Substitutions in a minibinder against dephospho-CoA kinase

The target was dephospho-CoA kinase from Bacillota.

Target sequence: MRIAVIGGIGSGKSEVMKIAKERGFFCLSADEINAELLKTPSYIQKIAALFPSAVSNGVVDKSALAKIVFSDRGERKKLNTLAHPEIMRVISECKESPLVVELPLFIEGGDEAFDEIVYVRAPLFKRILRLKKGREMSVKQAVSRIRSQVPSAVLRAKATMIVDNSRSLSALQERANKTFNQILSKYNDNHSK

Starting binder sequence: MSEELRELEEIMEALIEAYFDSDSPLSRSDWANEIEELYRKFADKGSREITRLYREFRARRRQ

Here is the predicted structure of the unmutated complex.
Amino acid sequence: MRIAVIGGIGSGKSEVMKIAKERGFFCLSADEINAELLKTPSYIQKIAALFPSAVSNGVVDKSALAKIVFSDRGERKKLNTLAHPEIMRVISECKESPLVVELPLFIEGGDEAFDEIVYVRAPLFKRILRLKKGREMSVKQAVSRIRSQVPSAVLRAKATMIVDNSRSLSALQERANKTFNQILSKYNDNHSK
Amino acid sequence: MSEELRELEEIMEALIEAYFDSDSPLSRSDWANEIEELYRKFADKGSREITRLYREFRARRRQ
Repeated sequence: MRIAVIGGIGSGKSEVMKIAKERGFFCLSADEINAELLKTPSYIQKIAALFPSAVSNGVVDKSALAKIVFSDRGERKKLNTLAHPEIMRVISECKESPLVVELPLFIEGGDEAFDEIVYVRAPLFKRILRLKKGREMSVKQAVSRIRSQVPSAVLRAKATMIVDNSRSLSALQERANKTFNQILSKYNDNHSK
Repeated sequence: MSEELRELEEIMEALIEAYFDSDSPLSRSDWANEIEELYRKFADKGSREITRLYREFRARRRQ
């Protein structure tokens, strides 16, 4: 059984992922997969071909790469076009079950690889406040970052289940646990011992 | 004026800018829904600035 957890920046996905781990899911994040790919010589060579200033002595300078793609949509698209297929390949080759994968918004078209897609949703003003506190962004920078992501209506349309993060942390935890109970109940009938 | 309310006014302004800069009906709908929710949530606090910003949003939207 393979589950995706999606949601916009600042929505609370990390808490939902923490609960999945506590419930026995093997947990992957697309960011962690990318971090491991950046240690792979063949992937580093592809990065160097697109962004030679971001690679030195066979090692990717993550800070330099981030600066290149931070404010340039075209450069970000080049990186995502390279990275997305590699991330999805790593996910598809994972043999652990039950599996949950945290997907950032930038991995489009991967939704058919999962049995359920859990959308973590929070009010936008709370997400903006979290980005201000957690990342030292201005309101304008936070809104710009959110604008660069797929619209929430697109994520909502892909979601098979929703976890609302509009109230307290304990409410989020309760809703996430209920969601994983439903998932385990639904798919345990397909996985006899 | 509380610091939290001043932050919410700043957020409201930014959401309205994002609405009018949007190039897709889905994105525009998202921003509009968030503007409406922010207004509804804080209308009872009597903020004149949030109410003024919401009226400006409605007026621009009709143009």

All structures here were modeled, so every effect on binding should be read as a prediction rather than a measurement.

1. The binder substitutions Glu7→Asp, Ile11→Thr, Asp30→Arg and Phe42→Gln were together predicted to be strongly deleterious. In the starting design, Ile11 lay against the target's hydrophobic Phe125, Ile128, Leu129 and Val139, Glu7 paired with its Lys132, Asp30 hydrogen-bonded to its Ser152, and Phe42 touched its Phe125. The variant could not be placed reliably on the target. Polar replacements may have suited the hydrophobic patch poorly, but no single substitution could be blamed, and the starting design remained the parent sequence.

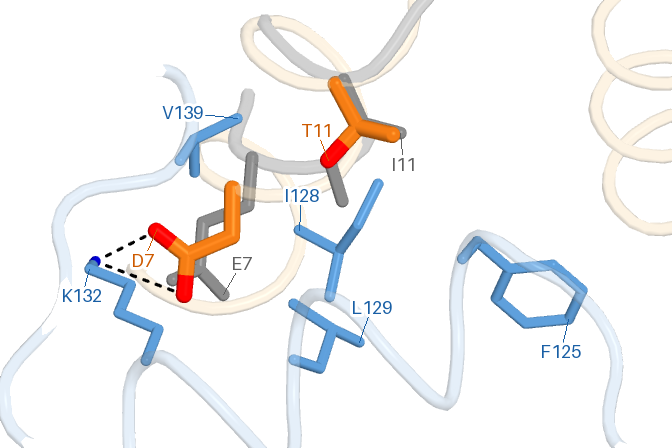
Binder substitutions Ile11→Thr and Glu7→Asp, with old side chains gray, new ones orange, and target Phe125, Ile128, Leu129, Lys132 and Val139 blue. Each close-up shows one of several predicted models, with close polar atoms joined by dashes; the text goes by what most predictions agree on, which may be fewer bonds.

2. A variant carrying Glu10→Arg, Leu15→Tyr and Glu37→Arg was predicted to bind much more weakly and was dropped. On the binder's first helix, Glu10 had touched target Val139 and Leu15 target Leu124; on the second, Glu37 had grazed target Pro123. The new binding arrangement was too uncertain to interpret, though added positive charge facing a target rich in lysine and arginine was one possible cause.

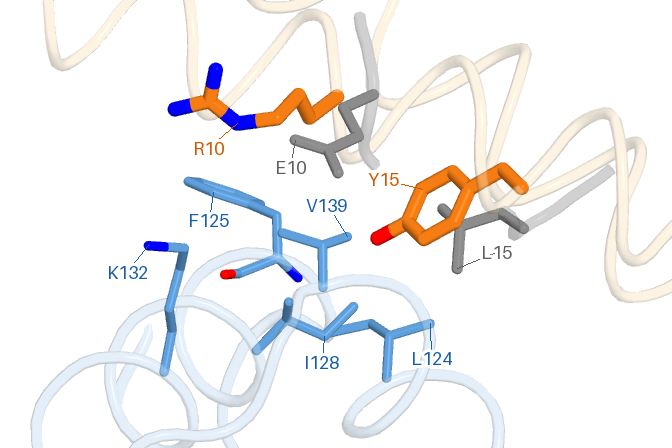
Leu15→Tyr and Glu10→Arg with target Leu124, Phe125, Ile128, Lys132 and Val139.

3. Ala18→Gly alone was computed to be unfavorable, so alanine stayed. This first-helix residue had rested against target Arg147, whereas glycine made no lasting contact. Binder Ala14 also lost target Val143, and binder Leu26 lost target Ala153. Glycine lacks a methyl group and tends to destabilize helices, and either property could have contributed.

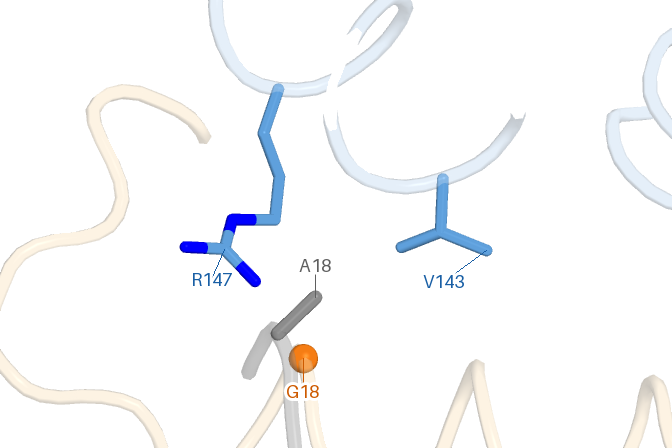
Ala18→Gly beside target Val143 and Arg147.

4. Asp21→Glu, Ser27→Glu, Leu38→Met and Lys41→Met were jointly predicted to boost binding, and all entered the parent sequence. Glu21 kept the salt bridge to target Arg147 without the earlier backbone hydrogen bond, while Glu27 had no consistent partner. Both methionines, on the second helix, met target Phe125 as their predecessors had. Binder Glu37 gained a salt bridge to target Arg121 and contact with target Pro123. Flexible, nonpolar methionines plausibly suited the aromatic ring, but the gain belonged to the set.

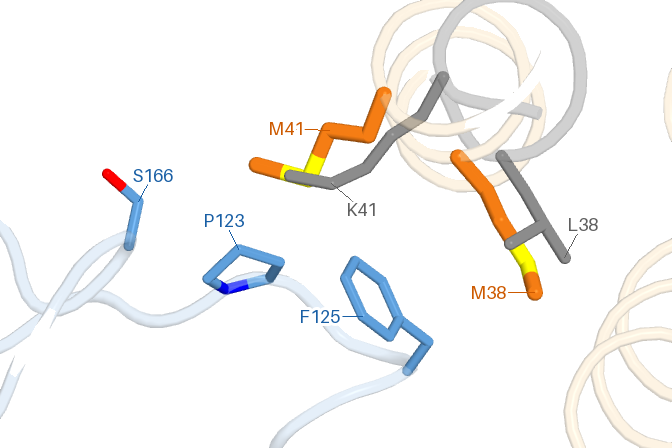
Lys41→Met and Leu38→Met with target Pro123, Phe125 and Ser166.

5. Asp30→Tyr was predicted to diminish binding sharply and was rejected. The aspartate, on the second helix, had hydrogen-bonded to the backbone of target Ser152; tyrosine instead leaned on target Leu124. Binder Glu37 lost target Pro123, although binder Glu27 gained a salt bridge to target Arg147. A small carboxylate is well suited to the exposed backbone amides where a helix begins, and an aromatic contact apparently could not replace it.

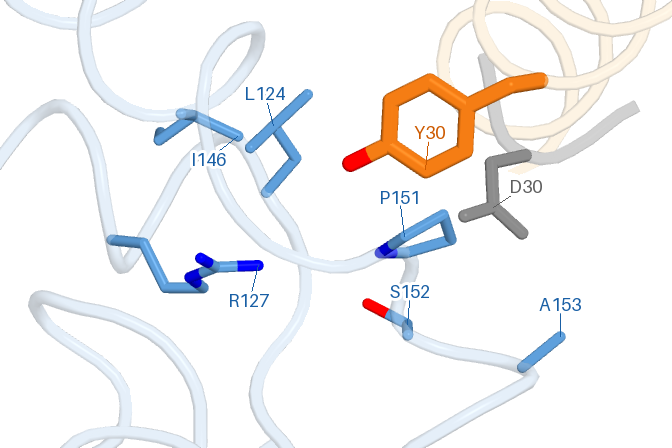
Asp30→Tyr among target Leu124, Pro151, Ser152 and Ala153.

6. With Leu15→Ile, Leu26→Ile and Glu34→Asp, the design was predicted to bind more tightly, and it became the parent sequence. Ile15 reached target Ile128 as well as Leu124. Ile26 settled against target Pro151, where leucine had only brushed target Ala153 and Val154. Asp34 preserved the packing and backbone hydrogen bond with target Leu124 and added a salt bridge to target Arg121. Each substitution changed shape while conserving chemistry, suggesting a closer fit, though their contributions were not separated.

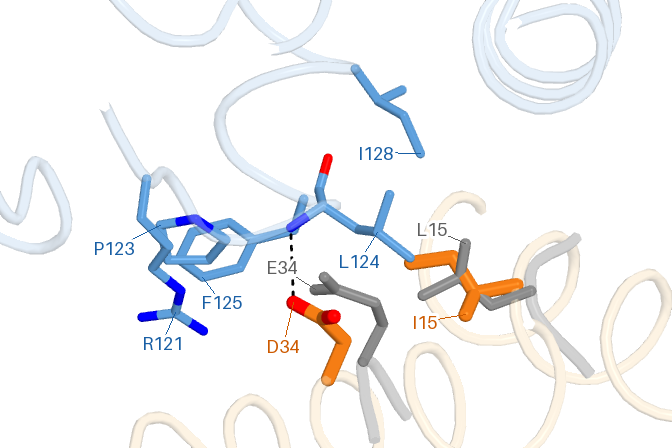
Glu34→Asp and Leu15→Ile with target Arg121, Leu124 and Ile128.

7. The combination of Glu7→Gln, Leu8→Tyr, Glu10→Asp and Asp30→Asn was computed to be highly unfavorable and was discarded. Neutral Gln7 gave up the salt bridge to target Lys132, and the shorter Asp10 scarcely reached target Val139. Asn30 lost the hydrogen bond to the backbone of target Ala153, and binder Asp34 lost both its polar links. Tyr8 added target Leu129 to its Phe125 contact, which seemingly did not offset these losses.

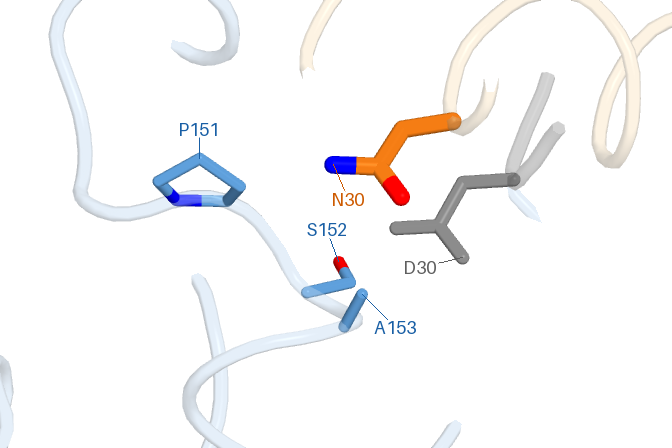
Asp30→Asn near target Pro151, Ser152 and Ala153.

8. Glu27→Asp was predicted to be strongly deleterious, leaving the parent sequence unchanged. Glutamate, early in the second helix, had formed a salt bridge with target Arg147; aspartate, one methylene shorter, lay against target Pro151 instead. Binder Asp30 lost its hold on target Ala153, and binder Asp34 its bridge to target Arg121. Since charge was conserved, the cost may have come from a change in geometry that disturbed these neighbors.

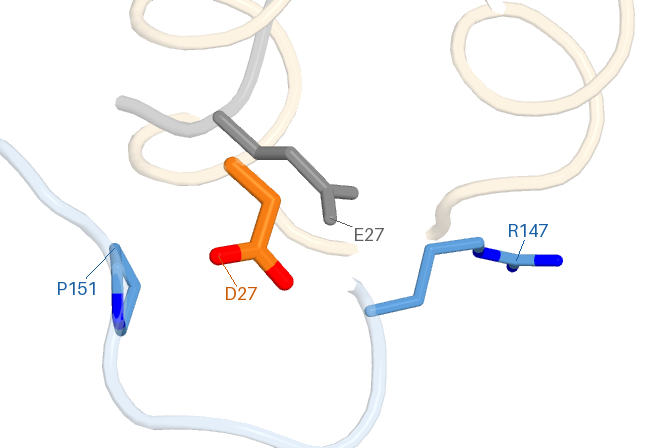
Glu27→Asp with target Arg147 and Pro151.

9. The Ile35→Ala variant was predicted to bind more weakly and was set aside. Neither side chain at this second-helix position made sustained contact with the target, yet binder Ile15 shifted from target Leu124 to Phe125, and binder Glu27 lost its bridge to target Arg147. Direct contacts did not explain the result; isoleucine may have helped hold the binder's helices in register.

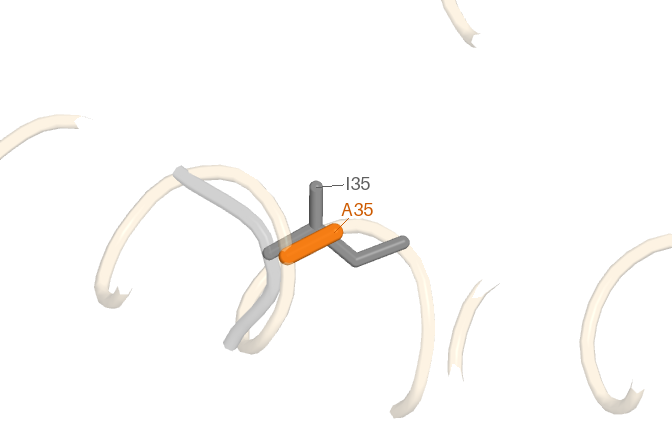
Ile35→Ala, with no target residue near enough to be drawn.

10. Ile15→Ala, Glu27→Lys, Asp34→Lys and Phe42→Trp were computed to be unfavorable as a group, and none was kept. Ala15 lost target Ile128 and only skimmed target Leu124, while Lys27 forfeited the pairing with target Arg147. Lys34 hydrogen-bonded to target Ser152, but lost the links to target Arg121 and the Leu124 backbone and brought positive charge near target Arg127. Trp42 stayed on target Phe125. Both reduced packing and charge repulsion were plausible costs.

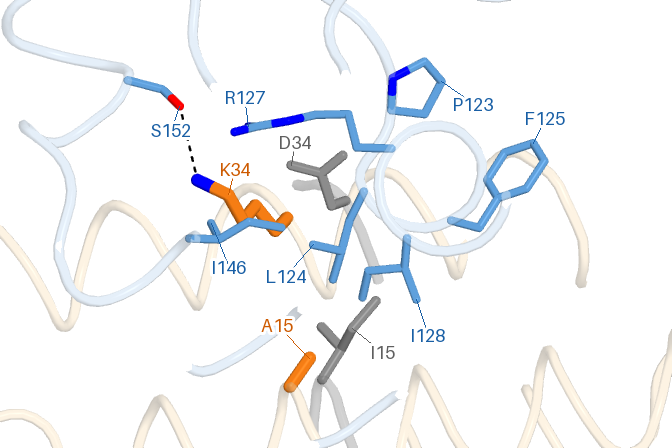
Asp34→Lys and Ile15→Ala with target Leu124, Arg127, Ile128 and Ser152.

11. Leu5→Met was predicted to be roughly neutral, and the parent sequence kept leucine. Neither residue at this first-helix site engaged the target consistently, which fitted the small effect of exchanging similar hydrophobic side chains.

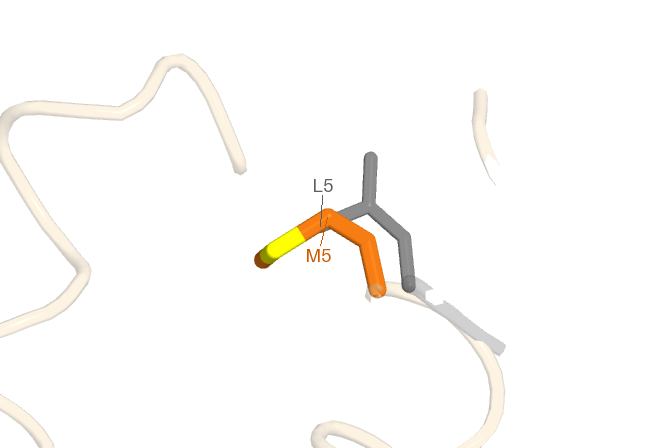
Leu5→Met, with no target residue within drawing distance.

12. Together, Glu27→Ala, Glu37→Met and Phe42→Leu were predicted to diminish binding, and they were not carried forward. Removing the two carboxylates removed their salt bridges to target Arg147 and Arg121, and binder Asp34 also lost its bridge to the latter. Met37 lay against target Pro123 and Phe125, while Leu42 no longer held contact with that ring. The new nonpolar contact seemed a poor exchange for what was lost.

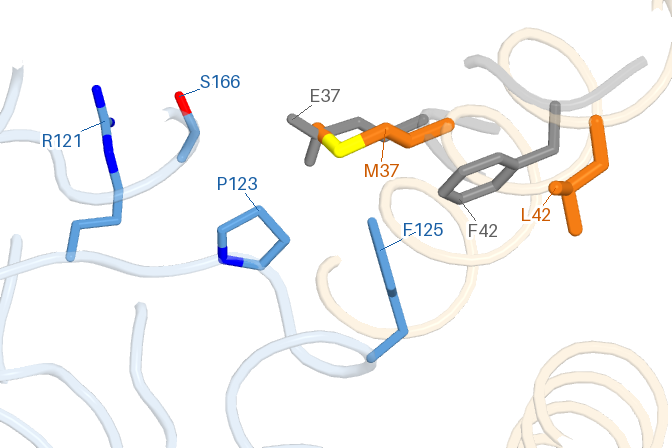
Glu37→Met and Phe42→Leu near target Arg121, Pro123 and Phe125.

13. Phe42→Thr was predicted to be beneficial and joined the parent sequence. The smaller threonine still touched target Phe125, while binder Met41 gained target Pro123 and binder Asp30 shifted its packing from target Ala153 to Ser152. The gain came despite the loss of binder Glu27's bridge to target Arg147 and binder Trp31's contact with target Val143. Threonine may have let the second helix seat better while preserving contact with the ring, which leucine had not preserved in round 12.

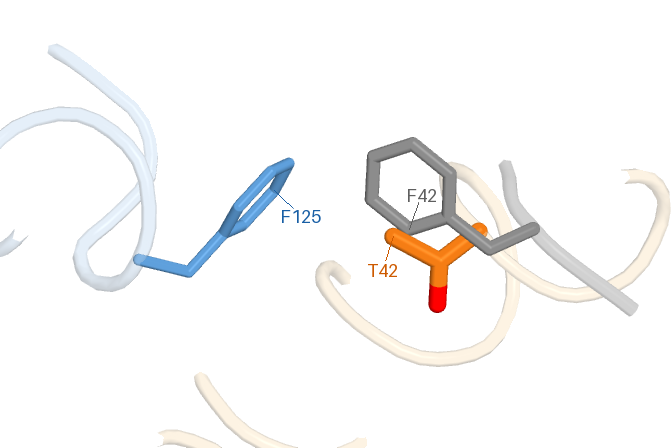
Phe42→Thr beside target Phe125.

14. A design with Ile15→Met, Glu21→Asp, Asp34→Glu and Glu37→Lys was predicted to bind more weakly and was not retained. Met15 kept target Leu124 and Ile128, Asp21 still paired with target Arg147, and Glu34 hydrogen-bonded to the backbone of target Leu124. Lys37 stayed on target Pro123 but lost the salt bridge to target Arg121. That charge reversal was the likeliest cause, since other contacts held or were gained, although it was not tested alone.

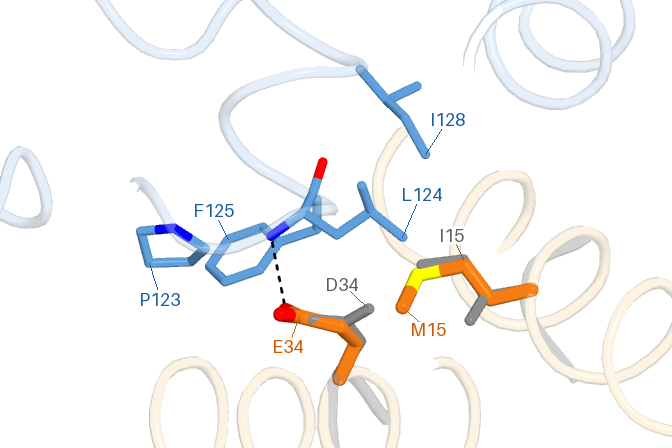
Ile15→Met and Asp34→Glu with target Pro123, Leu124, Phe125 and Ile128.

15. Glu7→Asp, Ile11→Met and Met41→Ala were computed to be very unfavorable in combination, so the parent sequence stood. Asp7 kept the bridge to target Lys132 but lost target Leu129, and Met11 touched the same hydrophobic residues as isoleucine. Ala41 retained target Phe125 but not Pro123, and binder Thr42 came away from target Phe125. Thinner packing may have mattered, though these modest changes did not fully explain so large a penalty.

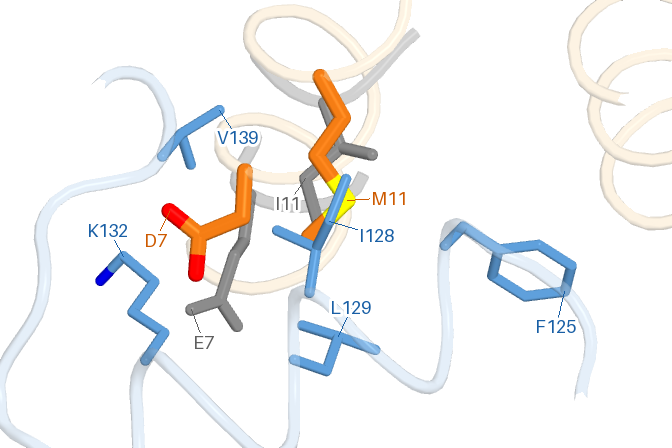
Ile11→Met and Glu7→Asp with target Phe125, Ile128, Leu129, Lys132 and Val139.

16. The set Ala18→Gln, Ser22→Ala, Asp30→Tyr and Glu37→Asp was predicted to be deleterious and was dropped. Gln18 rested on target Val143 and hydrogen-bonded to target Arg147, but binder Glu21 lost its bridge to that arginine. Binder position 22, in a loop, remained without a regular partner. Tyr30 exchanged the hydrogen bonds to the backbone of target Ser152 and Ala153 for packing on target Pro151 and Ala153, and the shorter Asp37 lost target Arg121 and Pro123. The lost polar anchors probably outweighed the new contacts.

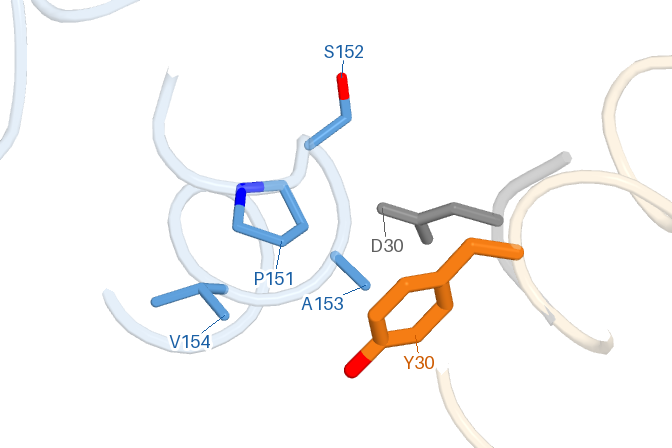
Asp30→Tyr with target Pro151, Ser152, Ala153 and Val154.

17. Met38→Tyr was predicted to diminish binding greatly, and methionine was retained. Tyrosine still met target Phe125, but binder Leu8 lost that ring, and binder Asp30 lost its packing and backbone hydrogen bond with target Ser152. Since the site had accommodated both leucine and methionine, the bulky, rigid ring may have pushed the binder out of position.

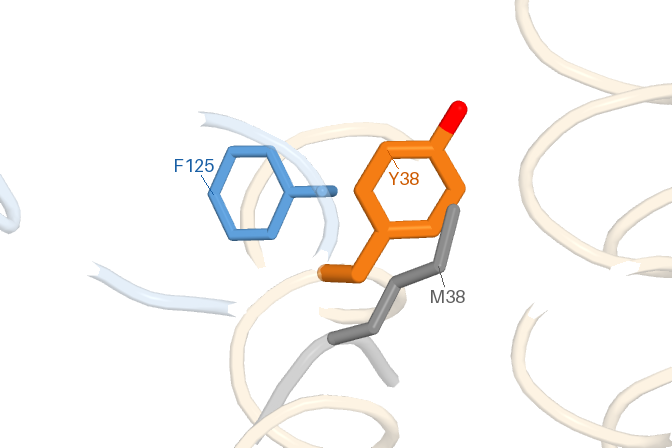
Met38→Tyr beside target Phe125.

The best design was the parent sequence established in round 13, which had a confidently modeled interface and was predicted to bind far more tightly than the start. It carried Leu15→Ile, Asp21→Glu, Leu26→Ile, Ser27→Glu, Glu34→Asp, Leu38→Met, Lys41→Met and Phe42→Thr.

Final binder sequence: MSEELRELEEIMEAIIEAYFESDSPIERSDWANDIEEMYRMTADKGSREITRLYREFRARRRQ

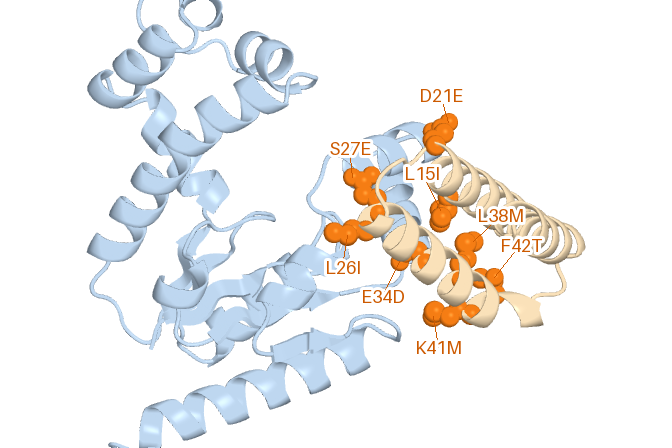
The final complex, with the target pale blue, the binder pale orange, and side chains that differ from the start shown as orange spheres.

Overall, the predictions favored a binder that covered the target's hydrophobic Leu124, Phe125, Ile128 and Leu129 mainly with medium-sized aliphatic side chains. The first helix supplied Leu8, Ile11 and Ile15, and the second supplied Met38 and Met41, with a compact Thr42 alongside. Binder Ile26 covered target Pro151, and binder Trp31, which was never varied, lay against target Leu124 and Arg147.

Around this patch, the predictions favored acidic residues of particular lengths. Binder Asp30 hydrogen-bonded to the backbone of target Ser152 and Ala153, and every variant that replaced it fared worse. Binder Glu7, Glu21 and Glu37 paired with target Lys132, Arg147 and Arg121, respectively, and binder Asp34 sat against target Leu124. Glutamate was strongly preferred to aspartate at binder position 27, even though its salt bridge was absent from the final model.

Single substitutions argued against tyrosine at binder positions 30 and 38, aspartate at 27, glycine at 18 and alanine at 35. Less certainly, because the evidence came from combined substitutions, the predictions also disfavored neutralizing or reversing the acidic charges, replacing Ile11, and trimming positions 15 or 41 to alanine.